A binder for this site on RsbW, a serine/threonine-protein kinase from Rhizobium, faced a mixed chemical problem: covering exposed leucine and aromatic side chains while satisfying the acidic and other polar groups among them. All structures and effects described here were predicted, and none rests on a binding measurement.

Target sequence: MTRMIREITVDNRLEQLTEIYSGLEDFVAANGLSDDIKNRLFLVTEELFTNLVHYGYQDGVGDLIVIRVERQGLIIRLTIRDHAVAFDVSQPPTAPASDADVETMEIGGLGLFLVHEFAQSVQSRREGSENVTELVLPL

Starting 73-residue minibinder: DITIKPSNIYEDGKVTIVYRLESKDEAYAAFTAAALAHHEEKRGEVLREKYRVTAKAFRENGLHVVVVESKQL

This is the structural model for those sequences.
Amino acid sequence: MTRMIREITVDNRLEQLTEIYSGLEDFVAANGLSDDIKNRLFLVTEELFTNLVHYGYQDGVGDLIVIRVERQGLIIRLTIRDHAVAFDVSQPPTAPASDADVETMEIGGLGLFLVHEFAQSVQSRREGSENVTELVLPL
Amino acid sequence: DITIKPSNIYEDGKVTIVYRLESKDEAYAAFTAAALAHHEEKRGEVLREKYRVTAKAFRENGLHVVVVESKQL
């Protein structure tokens, strides 16, 4: 039985990364994805999720974050839906021109830099109070 | 532009990921390697009760290399 789509729903807490890993592992196994694709999928999902948890909500505000992965022919489409504050992830941060200290980079910008390096495309939009983030990974 | 070529080594309860980074821009490759190592250390701090994660960046054969080890506790 081939699963072309996997949906993972978690709350906005870092501990939920384990549940995300479990769902992504199932998707990777069901679709026979390479280690390269697996590593890219895990990294971009982790960075986007942790940015949401760290910066997307005021203290004490809960949310359900829906992560959907789908194989569409020669690509993997990752979609994240949340009700965090609006944030445009489609613009990559500027890479430093020299050996700048990684720890001095704007918080959240380092993760977004990696997301853009690992994904083929990164788009986001706001639908009412919902953020929709879409990434494409080539097979 | 940078080319990232990961490979995984699976052992009993441990996964090692080796990233090999190729770029004509040496500073860009160095920064990307540092960013990867930082990402993995941050993940290790979040998951410290379930995983031990170590990451090391270095140069090998003219490439920037990041080795990440994740061991399930």

The binder's first strand ran past target D35, D36, N39 and R40, while its first helix stretched from target F113 and L110, across E46 and E47, to L14 and L17. Each variant was made from, and compared with, the best design so far, called the parent.

## Variant 1: P6A

Binder P6, in the first strand, rested against target D36 and N39. Predicted binding of the P6A variant fell far below that of the parent. No reliable complex emerged, leaving no contacts to explain the loss.

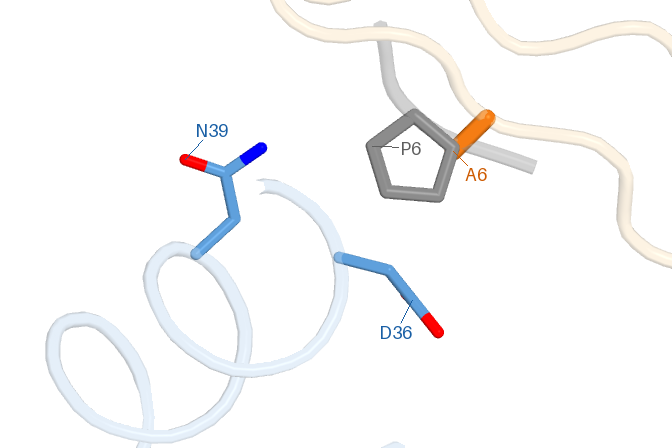
P6A laid onto the parent's pose near D36 and N39, with the old side chain gray, the new one orange and target residues blue. These views use one predicted model apiece and draw its polar contacts as dashes; a bond that most other predictions lack is treated as absent in the text.

## Variant 2: V46Y

Binder V46, in the first helix, touched only target L14. With V46Y, binding was predicted to be better, and this variant became the parent. The tyrosine kept L14, reached target L17 and T50, and contacted and hydrogen-bonded to H54. Its ring probably covered surface beyond valine's reach while presenting a hydroxyl to a polar partner.

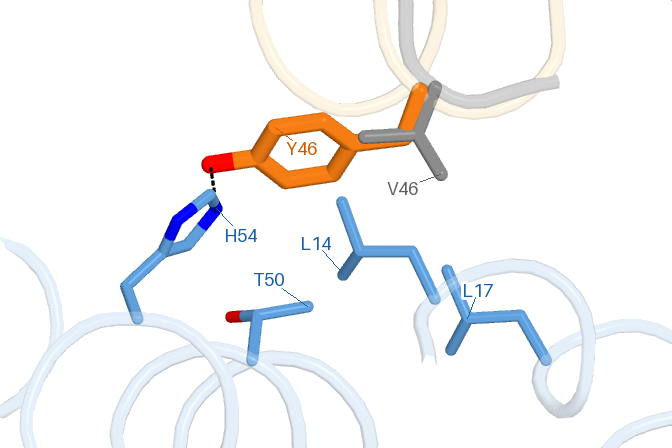
V46Y with target L14, L17, T50 and H54.

## Variant 3: Y19K/R43V

Binder Y19, in the second strand, lay against target F118, and helix residue R43 formed a salt bridge with target E46. Modelled binding under Y19K/R43V was severely impaired. The binder could not be placed with confidence. Losing either the aromatic contact or the charge pair could have been responsible.

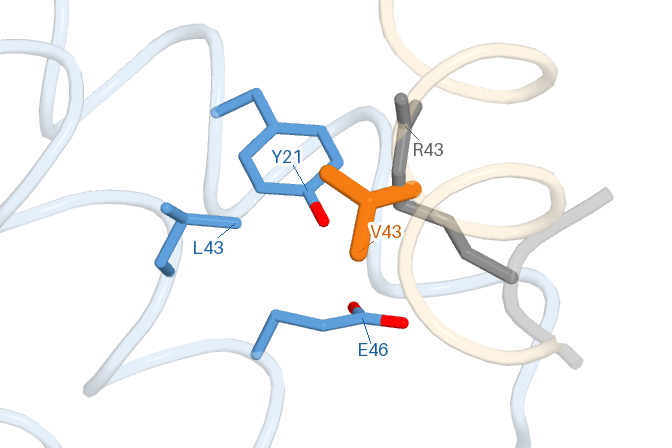
R43V with target Y21, L43 and E46.

## Variant 4: Y46N/S70A

Binder Y46 spanned target L14, L17, T50 and H54, whereas S70, in the fourth strand, had no persistent target contact. In predicted binding, the Y46N/S70A variant was weaker. N46 touched only L17, and A70 stayed clear of the target. The shorter reach at 46 may have mattered, but the swaps were not separated.

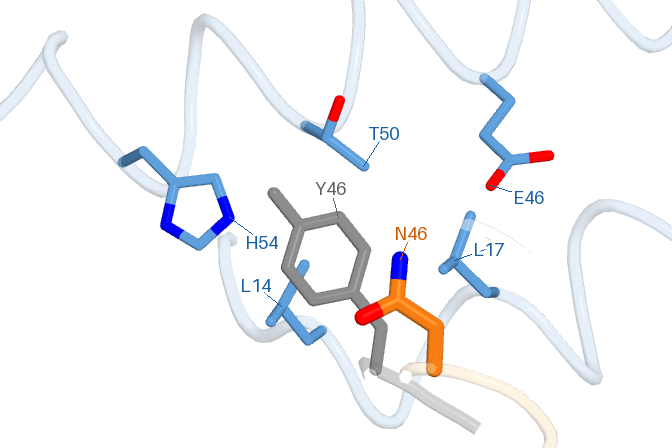
Y46N with target L14, L17, E46, T50 and H54.

## Variant 5: P6A

P6A was tried again, now alongside Y46, with the proline still resting against target D36 and N39. Introducing it raised predicted binding greatly, and the variant became the parent. A6 made a backbone hydrogen bond to D36. Alanine has the backbone NH that proline lacks, which plausibly helped. Since this design differed from variant 1 only at position 46, the benefit seemed to depend on that distant residue, perhaps as an anchor.

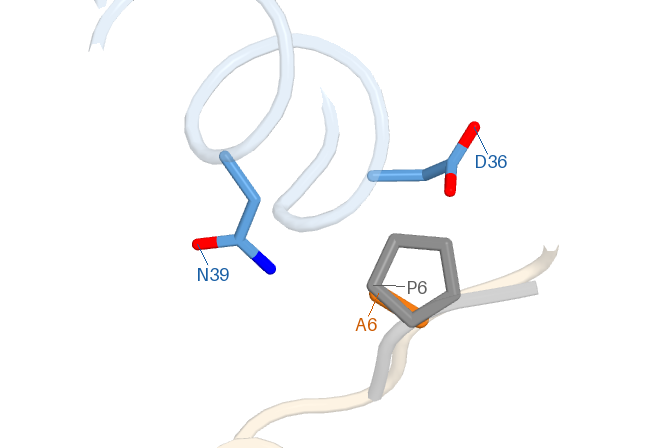
P6A with target D36 and N39.

## Variant 6: Y46N/L47V

Binder Y46 covered the patch from target L14 to H54, and its neighbor L47 met target L17 and Y21. Together, Y46N/L47V appeared strongly to disfavor binding in the prediction. No dependable arrangement was found. Shortening adjacent side chains may have left this end of the helix with too little nonpolar contact.

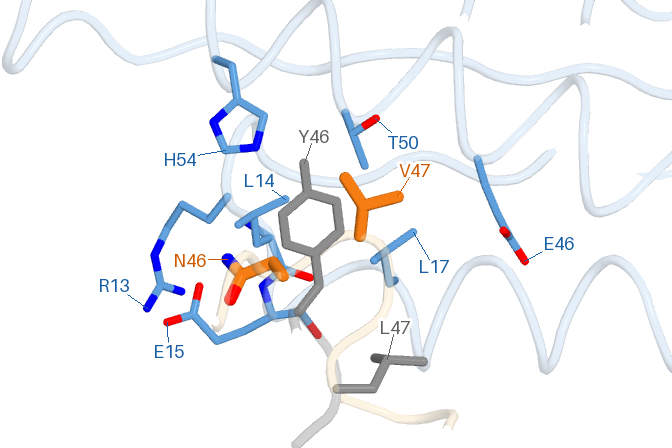
Y46N/L47V laid onto the parent's pose near target L14, L17, T50 and H54.

## Variant 7: N8R/L36V

Binder N8, in the first strand, touched target D35 and hydrogen-bonded to N39, while helix residue L36 leaned on target F118. For N8R/L36V, the computed result was a large loss of binding. The complex was too uncertain to interpret. Arginine might not have reproduced the amide's hydrogen bond, or valine might have fallen short of F118.

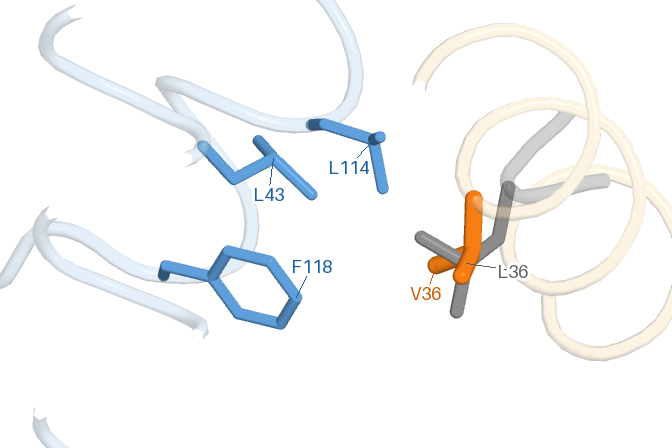
L36V with target L43, L114 and F118.

## Variant 8: F31Y/H39D

Binder F31 sat among target A95, P96, V102, M105, L110 and F113. Farther along the helix, H39 touched target L43 and L114 and hydrogen-bonded to E46 and E47. With F31Y/H39D, binding was expected to be much poorer. No credible placement resulted. A hydroxyl in a nonpolar pocket and a carboxylate beside glutamates were both plausible liabilities.

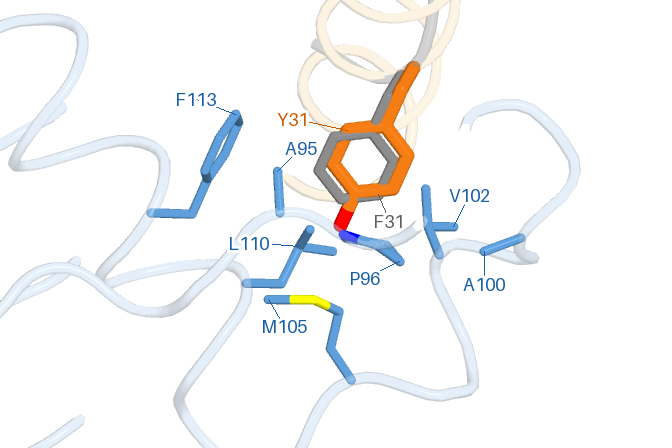
F31Y laid onto the parent's pose near target P96, V102, M105, L110 and F113.

## Variant 9: N8D

The binder's N8 amide lay against target D35 and bonded to N39. Predicted binding under N8D was heavily impaired. D8 made no lasting contact, and the binder shifted. Binder I4 lost its backbone hydrogen bond to target R40 and binder Y10 lost its hold on D35, although binder R43 gained a salt bridge with target E46. Aspartate matches asparagine in size but lacks its side-chain donor and was probably repelled by D35.

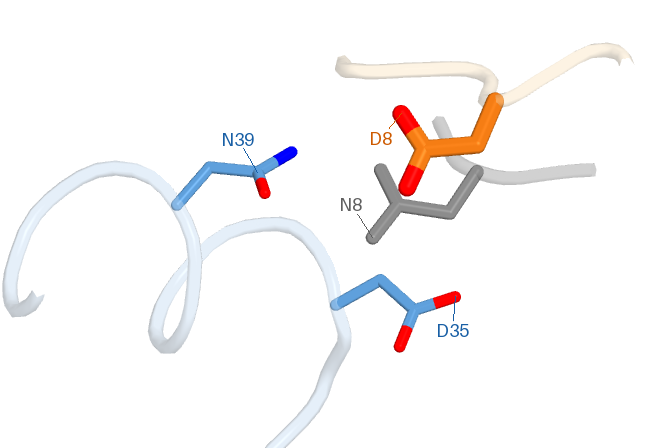
N8D with target D35 and N39.

## Variant 10: N8K/Y28V

Besides N8, the partner of target D35 and N39, this variant replaced binder Y28, a helix residue that touched target A95 and F113 and hydrogen-bonded to E117. In modelled binding, N8K/Y28V was far weaker. It yielded no trustworthy complex. Any attraction between lysine and D35 apparently failed to offset the loss of the amide, the tyrosine or both.

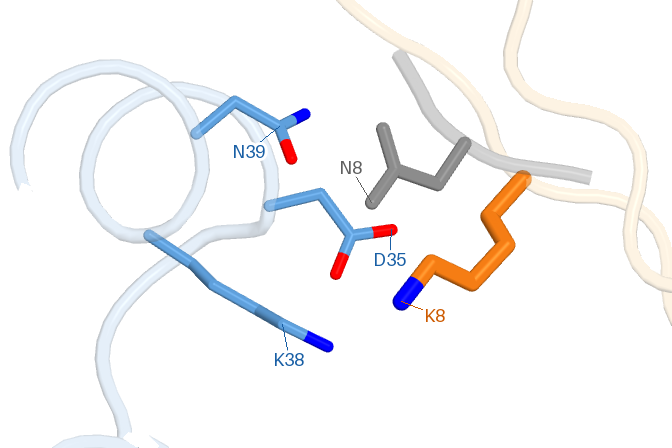
N8K with target D35, K38 and N39.

## Variant 11: Y46N

Binder Y46, which touched target L14, L17 and T50 and bonded to H54, was now changed alone. Introducing Y46N lowered predicted binding sharply. The binder's position became uncertain, suggesting that this parent relied on the tyrosine as an anchor.

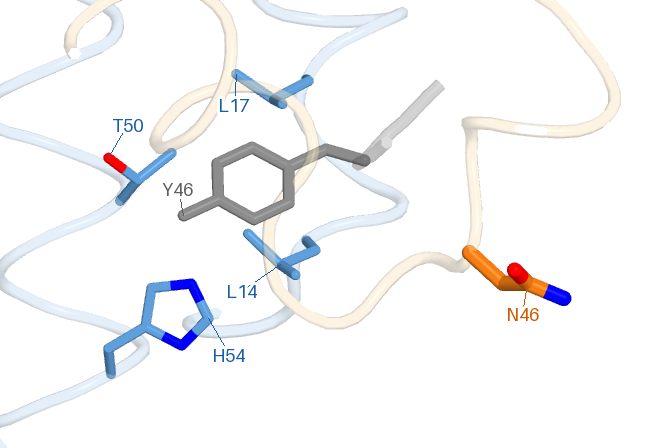
Y46N laid onto the parent's pose near target L14, L17, T50 and H54.

## Variant 12: S7Y/T32V

Binder S7, in the first strand, had no regular target contact, and helix residue T32 touched target F113. Taken together, S7Y/T32V appeared to favor binding in the prediction, and the variant became the parent. Y7 only grazed target D35 and N39, while V32 kept F113. Binder A6 gained a backbone-to-backbone hydrogen bond with target D36 and a backbone bond to N39. Binder I17 lost contact with N39, A35 lost F113, and H39 lost its bond to target E46. A better-seated strand or a less polar neighbor for F113 could explain the gain, but neither swap was isolated.

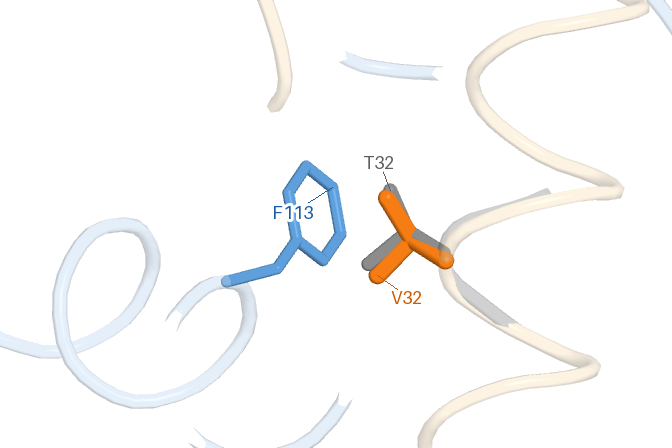
T32V with target F113.

## Variant 13: N8A

In the new parent, binder N8 still touched target D35 and bonded to N39. The computed outcome of N8A was a steep loss of binding. No convincing complex formed. Because alanine adds neither charge nor bulk, the amide itself seemed to be needed, consistent with the earlier swaps here.

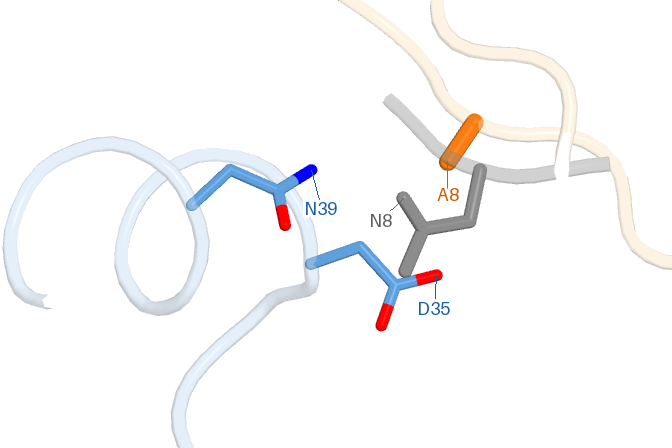
N8A laid onto the parent's pose near target D35 and N39.

## Variant 14: Y46N

Binder Y46 again lay against target L14, L17 and T50 and bonded to H54. With Y46N, binding was predicted to be comparable, and the parent was retained. N46 touched L14 and L17 but not T50 or H54. In contrast to variant 11, the tyrosine was dispensable, perhaps because the interface with S7Y/T32V depended less on this anchor.

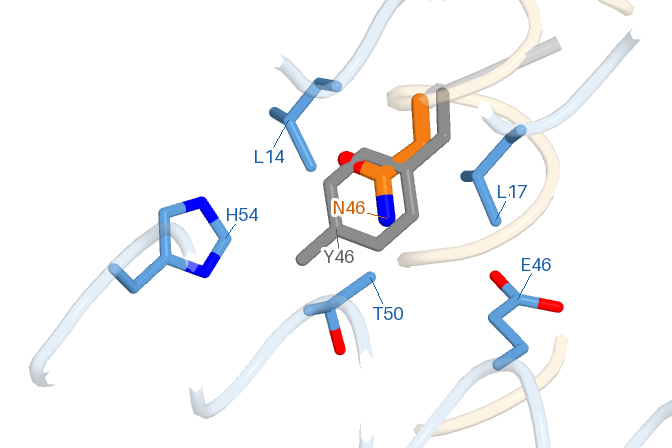
Y46N with target L14, L17, E46, T50 and H54.

## Variant 15: L47G

Binder L47 lay against target L17 and Y21. Predicted binding under L47G was impaired. Glycine kept neither contact. The first strand also adjusted: binder A6 lost the bonds gained in variant 12 and Y10 eased away from target D35, while binder A6 and I17 met target N39 and N8 gained a backbone bond to D35. Lost nonpolar contact and glycine's poor helix propensity were likely causes.

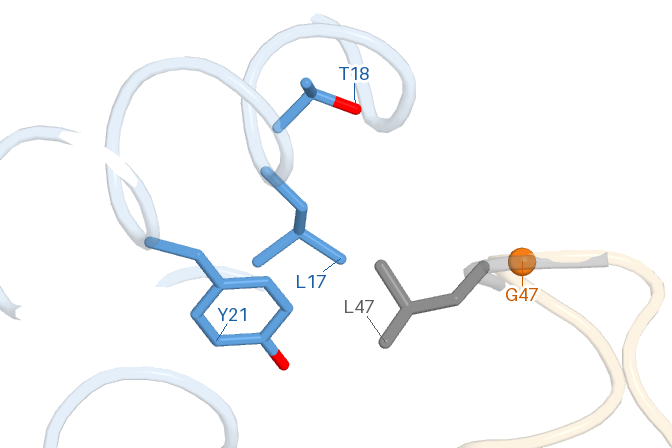
L47G with target L17, T18 and Y21.

## Variant 16: H39W

Binder H39 touched target L43, E46, E47 and L114 and hydrogen-bonded to E47. In modelled binding, the H39W variant was much weaker. Tryptophan reached target F42, lost L114 and bonded to E46 instead of E47, while the first strand's contacts changed much as in variant 15. The larger ring may have disturbed the binder's seating.

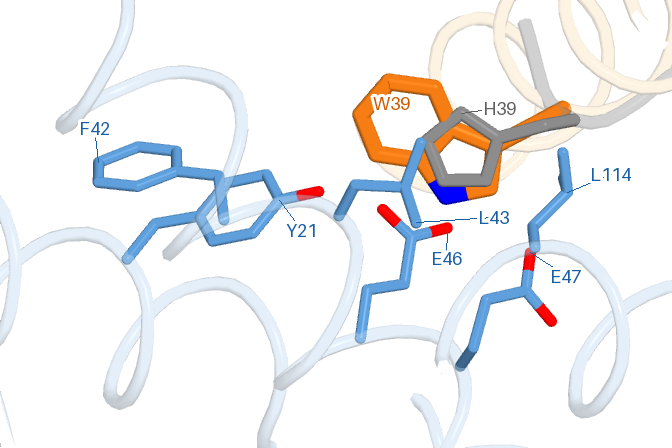
H39W with target F42, L43, E46, E47 and L114.

## The resulting design

The best design was variant 12, carrying P6A/S7Y/T32V/V46Y. Its interface was confidently modelled, and it was predicted to bind far better than the start.

Final sequence: DITIKAYNIYEDGKVTIVYRLESKDEAYAAFVAAALAHHEEKRGEYLREKYRVTAKAFRENGLHVVVVESKQL

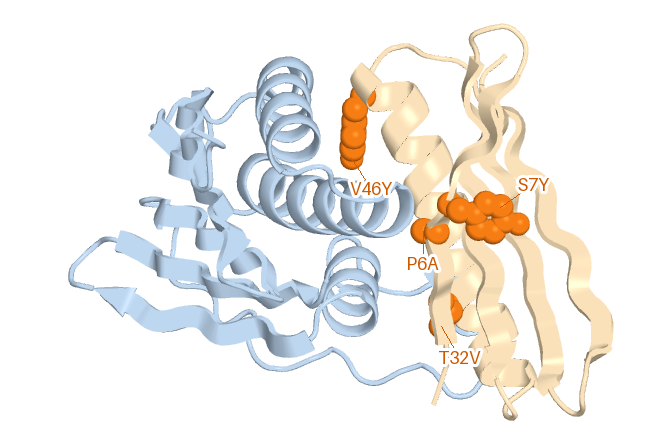
The whole final complex, with the target pale blue, the binder pale orange and the side chains of P6A/S7Y/T32V/V46Y as orange spheres.

## What the target wanted

Along the binder's first strand, the predictions favored asparagine at 8, facing target D35 and N39, over aspartate or alanine. Once Y46 was present, they also favored alanine over proline at 6, freeing the backbone to bond near target D36.

Along the binder's helix, they favored histidine over bulky tryptophan at 39, beside target E46 and E47, and leucine over glycine at 47, against target L17 and Y21. Tyrosine at 46, reaching from target L14 to H54, was preferred, although asparagine matched it once S7Y/T32V, beneficial as a pair, was in place.

Binder Y19, Y28, F31 and L36 covered the nonpolar surface around target F113 and F118, and binder R43 faced target E46. These were changed only in paired swaps, all unfavorable, so the case for keeping each was less direct. Overall, the predictions favored ample nonpolar side chains on the hydrophobic patches and compact hydrogen-bonding ones at 8 and 39, and argued against placing acids beside the target's carboxylates.